# Nanobody substitutions against a HicB-like antitoxin

The target is a bacterial HicB-like antitoxin domain from a toxin-antitoxin system. The binding site spans a helix, neighbouring strands and nearby loops.

Target sequence: MKKGLNKLSYTVVFAAAEEGGYTATVPALPGCISEGDTFEQAKKNIAEAIGLYLEVTKPKDRASGLADFVIAPVSVSA

Starting nanobody: QVQLQESGGGSVQAGGSLKLSCAASGRPISLFVVGWFRQAPGQDREFVATIRRDGGTDYADSVKGRFTISRDNAKNTGYLQMNSLKPEDTAVYYCAAGVGNGSDEEDYYLYWGQGTQVTVSS

A model of the two together, with the target as the first chain:
Amino acid sequence: MKKGLNKLSYTVVFAAAEEGGYTATVPALPGCISEGDTFEQAKKNIAEAIGLYLEVTKPKDRASGLADFVIAPVSVSA
Amino acid sequence: QVQLQESGGGSVQAGGSLKLSCAASGRPISLFVVGWFRQAPGQDREFVATIRRDGGTDYADSVKGRFTISRDNAKNTGYLQMNSLKPEDTAVYYCAAGVGNGSDEEDYYLYWGQGTQVTVSS
């Protein structure tokens, strides 16, 4: 049973690694990077990394003025 | 915010041993993955070893069996024991700390020390 929990959400970018698995980065949290052999493991690992990042940094050490991100495709003619 | 300071470098004859220390301050070292990197003159900085929060370790192939990474959470200090040293181990050694699950890539480490020189003579 969960007790009074504040839930934070961060956009995470998962990139497939050449050797397999995924690298996970967090645009709002510079230097918050992790990886996993599977997508689910990478997702679990970056969640742990985000938690630690927020504990060891101060809000001013994070991407200033970029509280939310939008990641969207942009079509171009090439 | 954590600060890292390496120590224990110096000059040693080939076949000798050195133990590097990485003293952490500001935050418990146990919160981080700890890595060691090294840079020889004229070369890119290269991965040496990492120890994850759960105690798992990885090493560069060039140092496996000769180097041992460890930490002592009570002393807030990481260590790199270097045995059977070779002239090609000569470099500045850097301690690093990250919030991820450990990697041989520099970009995964958030905090870095200033480095300590290791020189191995023939």
């Amino acid at each position: 049973m969960k007790k009074g929990l504040n839930k934070l959400s961060y956009t995470v970018v998962f990139a497939a690694a050449e050797e397999g698995g995924y690298t996970a980065t967090v645009p709002a949290l510079p230097g918050c990077i992790s990886e996993g052999d599977t997508f689910e493991q990478a997702k679990k690992n970056i969640a742990e990394a985000i938690g630690l990042y927020l504990e060891v940094t101060k809000p001013k050490d994070r991407a200033s003025g970029l509280a939310d991100f939008v990641i969207a495709p942009v079509s171009v003619s090439a | 915010q954590v600060q890292l300071q390496e120590s224990g470098g110096g000059s040693v004859q080939a076949g000798g041993s050195l133990k590097l220390s990485c003293a952490a301050s500001g935050r418990p070292i146990s919160l981080f993955v700890v890595g060691w990197f090294r840079q020889a003159p004229g070369q890119d900085r290269e991965f040496v070893a990492t120890i994850r929060r759960d105690g798992g370790t990885d090493y560069a192939d060039s140092v496996k069996g000769r180097f041992t990474i460890s930490r002592d959470n009570a002393k807030n200090t990481g260590y790199l024991q270097m045995n059977s040293l070779k002239p090609e181990d000569t470099a500045v050694y850097y301690c690093a700390a990250g919030v991820g699950n450990g990697s041989d890539e520099e970009d995964y480490y958030l905090y870095w020390g200033q480095g300590t020189q290791v020189t191995v003579s023939s």

All structures and binding outcomes here are computer predictions, not measurements. Numbering runs sequentially along each chain, with no antibody numbering scheme.

On the target, Asn45, Ala49, Leu52, Tyr53, Glu55 and Val56 are helical; Thr23, Ile33, Ser34 and Glu35 lie in strands; and Gly31, Cys32 and Thr57 lie in loops. The nanobody's CDR1 meets the helix, while CDR3 reaches both helix and strands. Each round modifies the template, meaning the best design so far. Substituted residues always belong to the nanobody, and their contact partners to the target.

## Round 1: Leu31Thr + Gly56Ser

Leu31 in CDR1 packs against target Leu52, while Gly56 in CDR2 has no lasting contact. Grafting this pair onto the template leaves its predicted grip about the same, so neither is kept. Thr31 only grazes Leu52 and Ser56 stays out of contact, suggesting that leucine's packing here is dispensable.

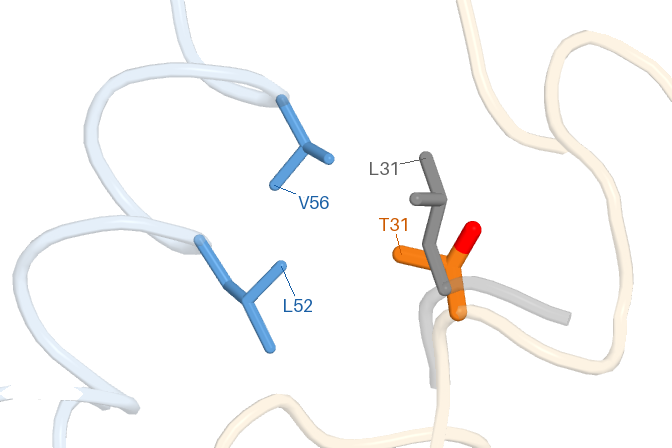
Leu31Thr near target Leu52 and Val56, with the old side chain gray, the new one orange and target residues blue. In every panel, a dashed line is a polar contact in that particular model; only those that persist from model to model count as bonds in the text.

## Round 2: Leu110Phe

Leu110 in CDR3 rests on target Gly31 and Tyr53. Swapping in phenylalanine gives a weaker predicted binder, and the template stands. No reliable pose emerges, but a rigid ring may fit poorly between the loop and the tyrosine.

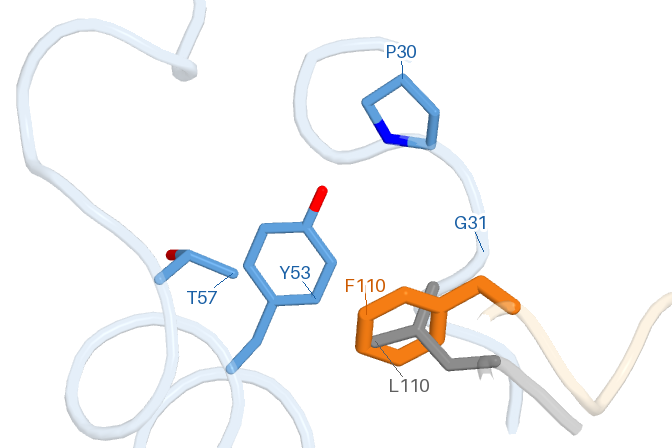
Leu110Phe with target Pro30, Gly31, Tyr53 and Thr57.

## Round 3: Asn101Gly + Leu110Asn

Asn101 in CDR3 hydrogen-bonds to target Ser34 and the Glu35 backbone, and packs against Glu35 and Asn45. Leu110 covers Gly31 and Tyr53. In simulations, this variant is predicted to bind far less favorably than the template and is dropped. Its placement is uncertain. Losing a polar side chain at the strand or a hydrophobic one at Tyr53 could each be responsible.

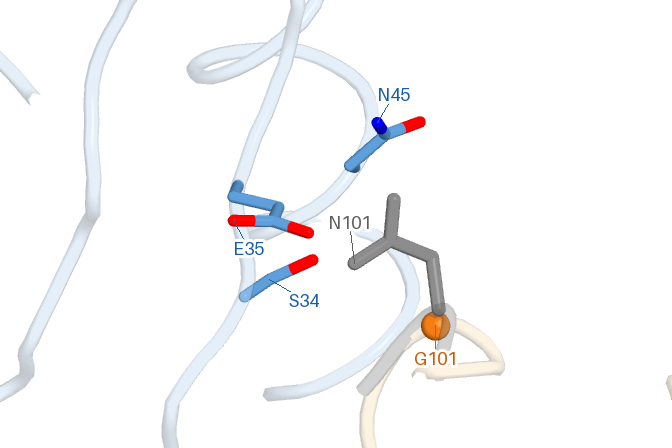
Asn101Gly with target Ser34, Glu35 and Asn45.

## Round 4: Arg27Thr + Ser103Pro + Leu110Ser

Arg27 in CDR1 forms a salt bridge with target Glu55 and packs on Val56. In CDR3, Ser103 brushes Glu35 and Leu110 sits against Gly31 and Tyr53. For predicted binding, the combination is highly detrimental and is discarded. With no trustworthy pose, blame is hard to assign, though position 110 again turns small and polar.

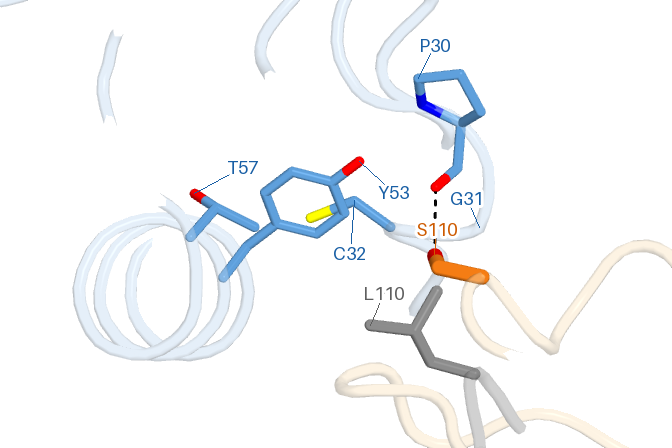
Leu110Ser with target Pro30, Gly31, Cys32, Tyr53 and Thr57.

## Round 5: Leu110Met

Methionine replaces the leucine lying on target Gly31 and Tyr53. Here the substitution keeps predicted binding roughly steady, and leucine stays. Met110 packs on Tyr53 alone, while nanobody Arg53 gains a salt bridge to target Glu48. A flexible hydrophobic chain apparently adapts where phenylalanine does not.

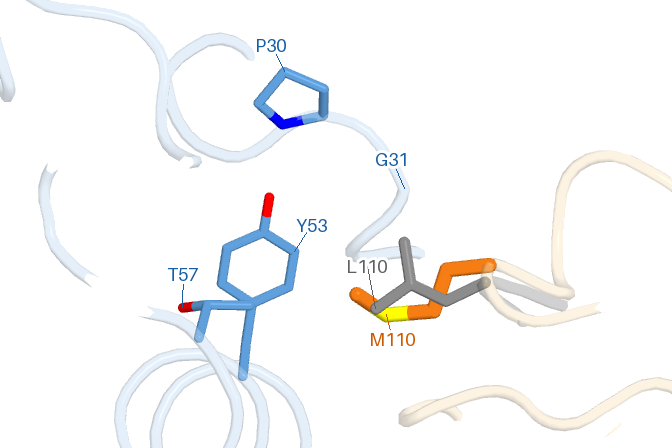
Leu110Met with target Pro30, Gly31, Tyr53 and Thr57.

## Round 6: Val99Ile + Asn101His + Tyr111Phe

Within CDR3, Val99 nestles against target Cys32, Leu52 and Tyr53, Asn101 bonds to Ser34 and Glu35, and Tyr111 skims Val56 and Thr57. Adding these substitutions loosens the predicted grip, so the template stays. The pose is unresolved, although extra bulk at 99 or 101 could crowd the site.

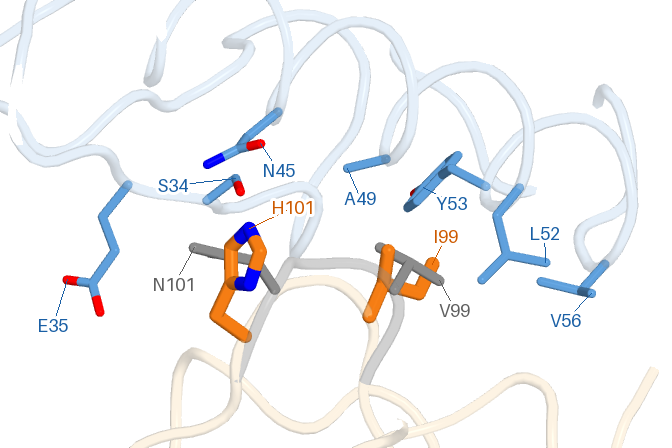
Val99Ile + Asn101His with target Ser34, Glu35, Asn45, Ala49, Leu52, Tyr53 and Val56.

## Round 7: Arg27His

Arg27 pairs with target Glu55 and leans on Val56. Swapping in histidine makes a stronger predicted binder, which becomes the template. His27 keeps the Val56 packing without the salt bridge. The contacts do not explain the gain, but exposed salt bridges often contribute little, and a compact ring has less freedom to lose on binding.

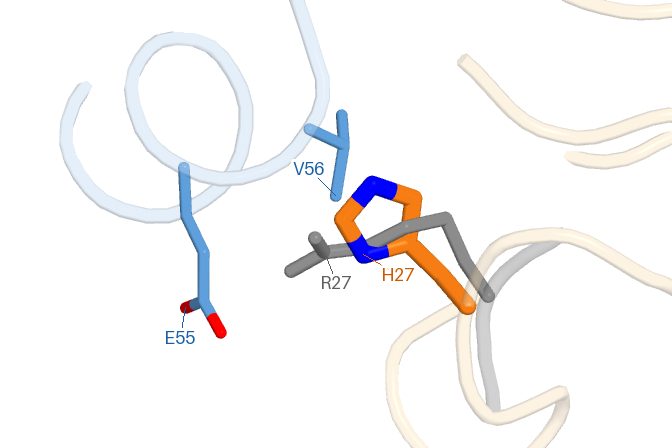
Arg27His with target Glu55 and Val56.

## Round 8: Tyr108Phe

Tyr108 in CDR3 lies across target Ile33, Ser34 and Glu35, hydrogen-bonding to Glu35. In the modelled complex, the variant is expected to bind about as favorably as the template, and it is not adopted. Phe108 retains the packing and adds Thr23, so the ring seems to matter more than its hydroxyl.

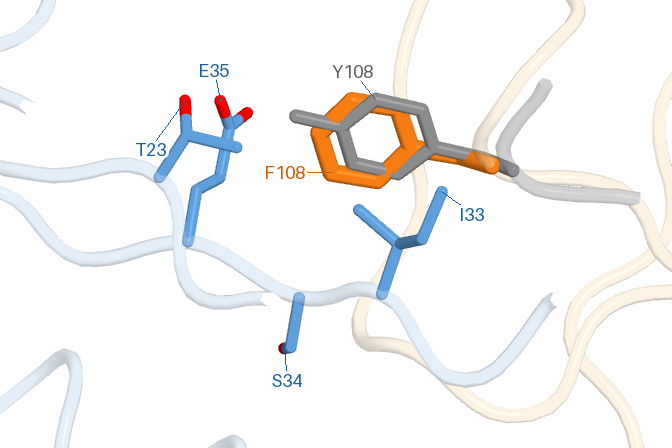
Tyr108Phe with target Thr23, Ile33, Ser34 and Glu35.

## Round 9: Phe32Ile + Tyr108Trp + Leu110Val

Phe32 in CDR1 contacts target Val56, Tyr108 covers Ile33 through Glu35, and Leu110 meets Gly31 and Tyr53. This set is predicted to be strongly detrimental to binding and is set aside. No dependable pose is found. All these side chains remain hydrophobic, which suggests that shape matters too.

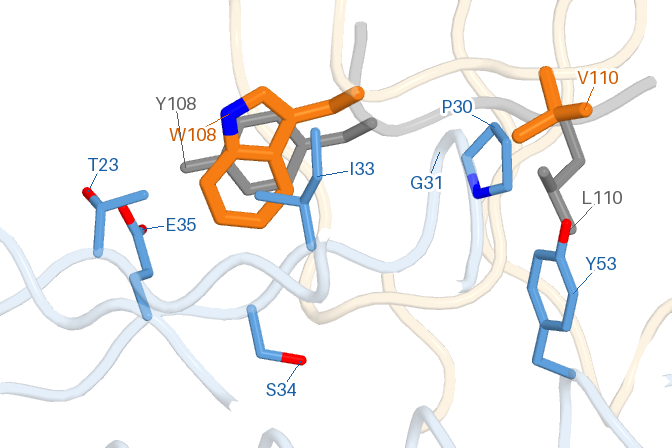
Tyr108Trp + Leu110Val with target Thr23, Pro30, Gly31, Ile33, Ser34, Glu35 and Tyr53.

## Round 10: Asp107Arg + Tyr111Phe

Asp107 in CDR3 hardly reaches target Gly31 and Ile33, while Tyr111 now hydrogen-bonds to the Val56 backbone. Here the pair raises predicted binding, and both enter the template. Arg107 packs on Ile33 and Phe111 on Val56, although Tyr108 loses its packing on Ser34. Better coverage of hydrophobic residues, partly by arginine's long aliphatic stem, is a plausible shared cause.

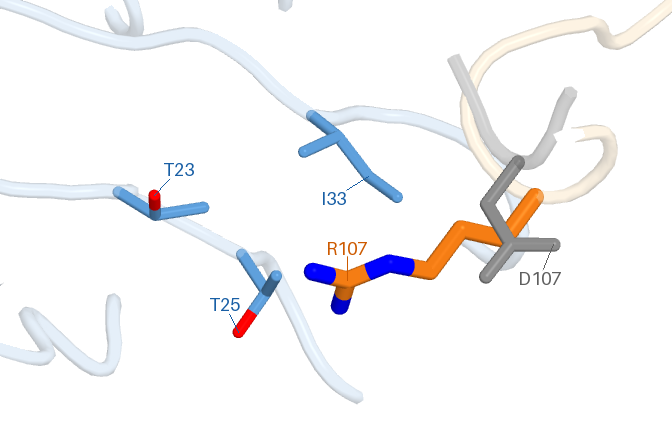
Asp107Arg with target Thr23, Thr25 and Ile33.

## Round 11: Leu31Asp + Tyr108Phe

Leu31 packs against target Leu52, while Tyr108 touches Ile33 and bonds to Glu35. Grafting in both substitutions improves the predicted grip, and they carry forward. Phe108 spreads over Thr23, Ile33, Ser34 and Glu35. Asp31 still meets Leu52, despite sitting near the like-charged Glu55.

Elsewhere, framework Val2 gains packing on target Val56, His27 on Leu52, and Val99 on Ala49, suggesting a snugger fit against the helix. Tyr108Phe alone was neutral on an earlier template, so the gain may come from Asp31 or from the changed context.

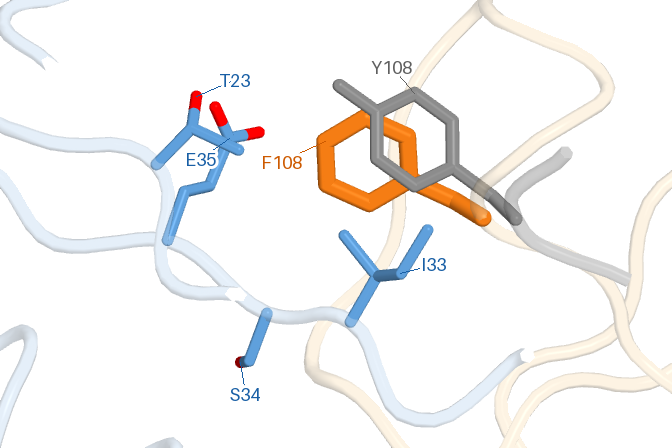
Tyr108Phe with target Thr23, Ile33, Ser34 and Glu35.

## Round 12: Val99Met + Gly102Ser

Val99 sits among target Cys32, Ala49, Leu52 and Tyr53, and Gly102 in CDR3 grazes Glu35. Swapping in this pair yields a weaker predicted binder, which is dropped. Met99 loses Cys32 and Ser102 makes no lasting contact. Asn101 also loses its backbone hydrogen bond to target Ser34, and Phe108 leaves Thr23, so either substitution may displace the loop.

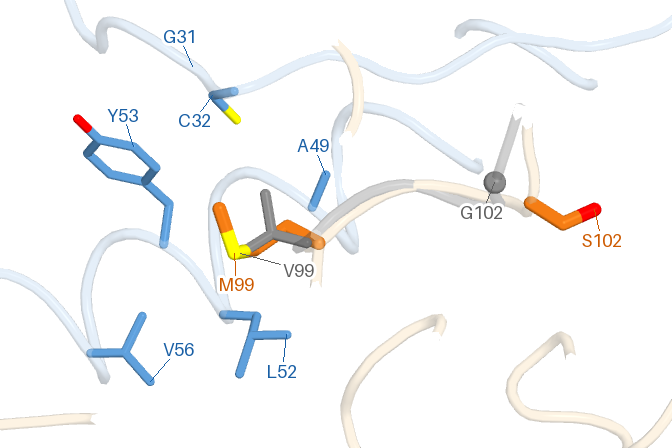
Val99Met + Gly102Ser with target Gly31, Cys32, Ala49, Leu52, Tyr53 and Val56.

## Round 13: Gly100Gln + Phe108Tyr

Gly100 in CDR3 lightly touches target Ile33, Ser34 and Ala49, while Phe108 covers Thr23 and Ile33 through Glu35. In simulations, the variant's computed binding is much less favorable, and the template stands. Gln100 packs on Ser34 and Tyr108 regains its Glu35 bond, but Asn101 loses its hydrogen bonds to the strand. Since tyrosine was tolerated earlier, glutamine probably wedges the loop away.

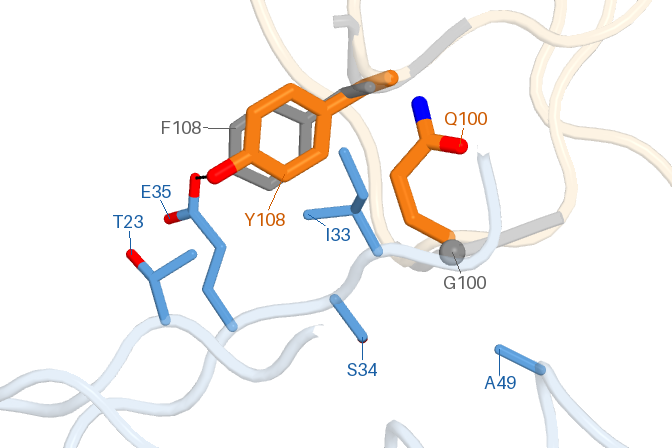
Gly100Gln + Phe108Tyr with target Thr23, Ile33, Ser34, Glu35 and Ala49.

## Round 14: Phe32Leu + Arg107Leu

Phe32 rests against target Leu52 and Val56, and Arg107 against Ile33. For modelled binding, the pair is very detrimental and is not kept. Both leucines make only glancing contact with those partners, so they probably lack the necessary reach.

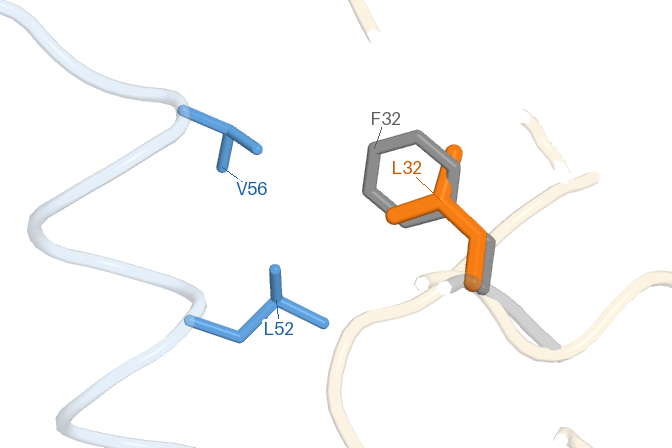
Phe32Leu with target Leu52 and Val56.

## Round 15: Gly102Asp + Ser103Pro

Gly102 and Ser103 both skim target Glu35. Here the substitutions sharply lower predicted binding and are discarded. Asp102 stays marginal and Pro103 loses contact, while Asn101's hydrogen bonds and Phe108's packing at target Ser34 disappear. Proline may distort the loop, and aspartate may be unwelcome beside a glutamate.

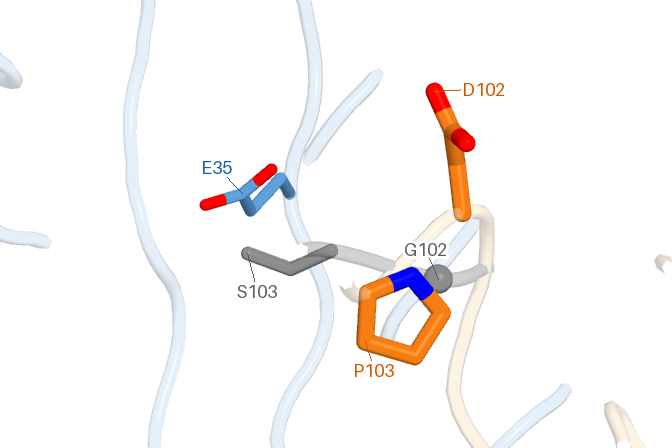
Gly102Asp + Ser103Pro with target Glu35.

## Round 16: Asn101Thr + Arg107Asp

Asn101 hydrogen-bonds to target Ser34 and the Glu35 backbone, and Arg107 lies on Ile33. Grafting on this pair loosens the predicted grip, so the template is unchanged. Thr101 preserves the hydrogen bonds and packs on Asn45 instead of Glu35, whereas Asp107 scarcely reaches Gly31 and Ile33. The lost packing at 107 is the likelier cause.

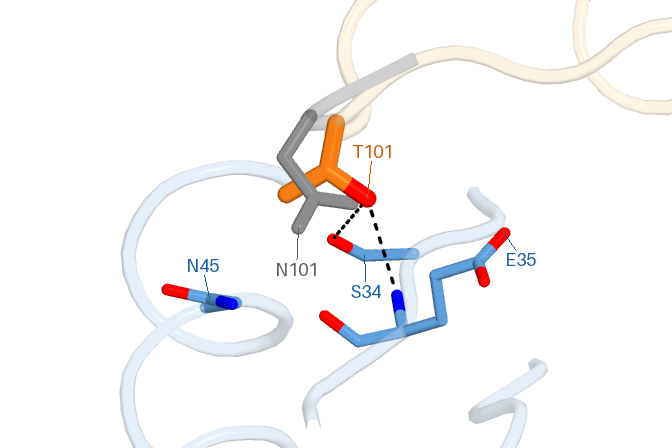
Asn101Thr with target Ser34, Glu35 and Asn45.

## Round 17: Gly102Lys + Arg107Phe + Leu110Val

Gly102 brushes target Glu35, Arg107 packs on Ile33, and Leu110 on Gly31 and Tyr53. Swapping in all three gives a far weaker predicted binder, which is dropped. Lys102 forms a salt bridge with Glu35, and Phe107 and Val110 keep their predecessors' partners. However, Asn101 loses its bonds to target Ser34, and His27 its packing on Leu52. The new ion pair evidently cannot offset what looks like a shifted fit.

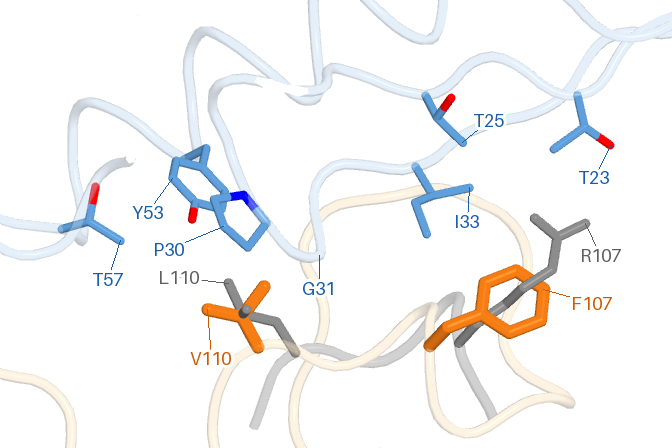
Arg107Phe + Leu110Val with target Thr23, Thr25, Pro30, Gly31, Ile33, Tyr53 and Thr57.

## Round 18: Asn101Thr + Gly102Ala + Asp104Asn

Asn101 bonds to target Ser34 and Glu35, Gly102 grazes Glu35, and Asp104, also in CDR3, has no stable contact. In simulations, this variant is predicted to bind more favorably, and it becomes the template. Thr101 keeps the backbone hydrogen bond to Ser34 and the bond to the Glu35 backbone, and packs on Ser34 and Asn45. Ala102 barely meets Glu35, and Asn104 remains out of contact. Threonine's packing, a stiffer loop or less negative charge could each contribute.

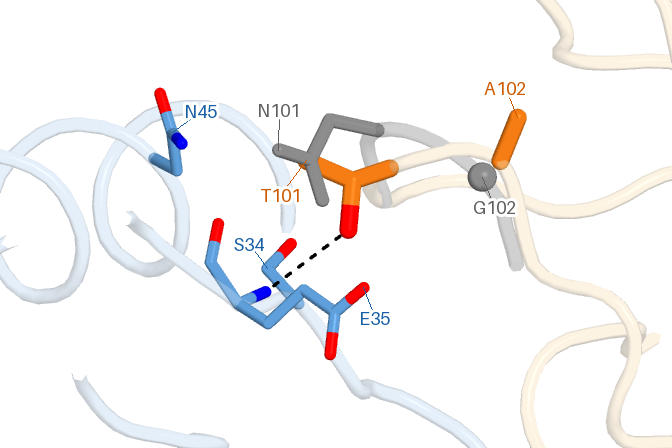
Asn101Thr + Gly102Ala with target Ser34, Glu35 and Asn45.

## The resulting design

The best design overall carries Arg27His + Leu31Asp + Asn101Thr + Gly102Ala + Asp104Asn + Asp107Arg + Tyr108Phe + Tyr111Phe. It is predicted to bind far better than the starting nanobody, with moderate confidence in the modelled interface.

Final sequence: QVQLQESGGGSVQAGGSLKLSCAASGHPISDFVVGWFRQAPGQDREFVATIRRDGGTDYADSVKGRFTISRDNAKNTGYLQMNSLKPEDTAVYYCAAGVGTASNEERFYLFWGQGTQVTVSS

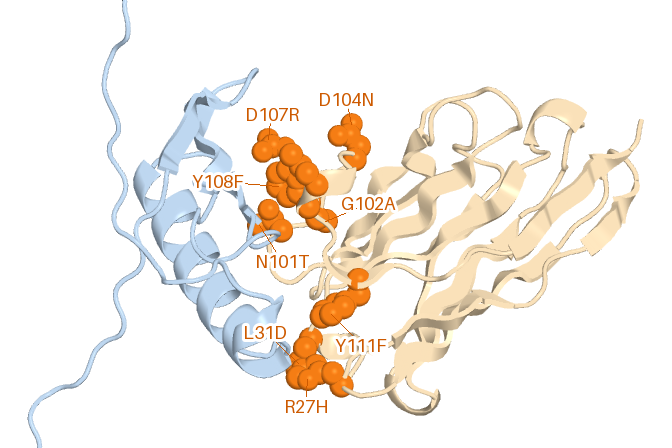
The final complex, with the target pale blue, the nanobody pale orange and side chains that differ from the start as orange spheres.

## What this target wants

The predictions favor close packing over the target helix. Nanobody Val2, His27, Phe32 and Phe111 gather around target Val56, compact Val99 fits among Cys32, Ala49, Leu52 and Tyr53, and leucine or methionine at 110 covers Tyr53. Position 31 is more permissive.

Along the target strand, they favor asparagine or threonine at nanobody position 101, hydrogen-bonded to Ser34 and Glu35, with glycine at 100 and glycine or alanine at 102. Arg107 supplies the reach to target Ile33, and phenylalanine or tyrosine at 108 lies across the strand.

Avoid phenylalanine at 110. With less certainty, since these were only tried in combinations, avoid small or polar residues at 110, aliphatic replacements for Phe32, added bulk at 99 or 100, anything larger than alanine at 102, and proline at 103. Above all, the predictions favor preserving the backbone hydrogen bond to target Ser34 over adding salt bridges.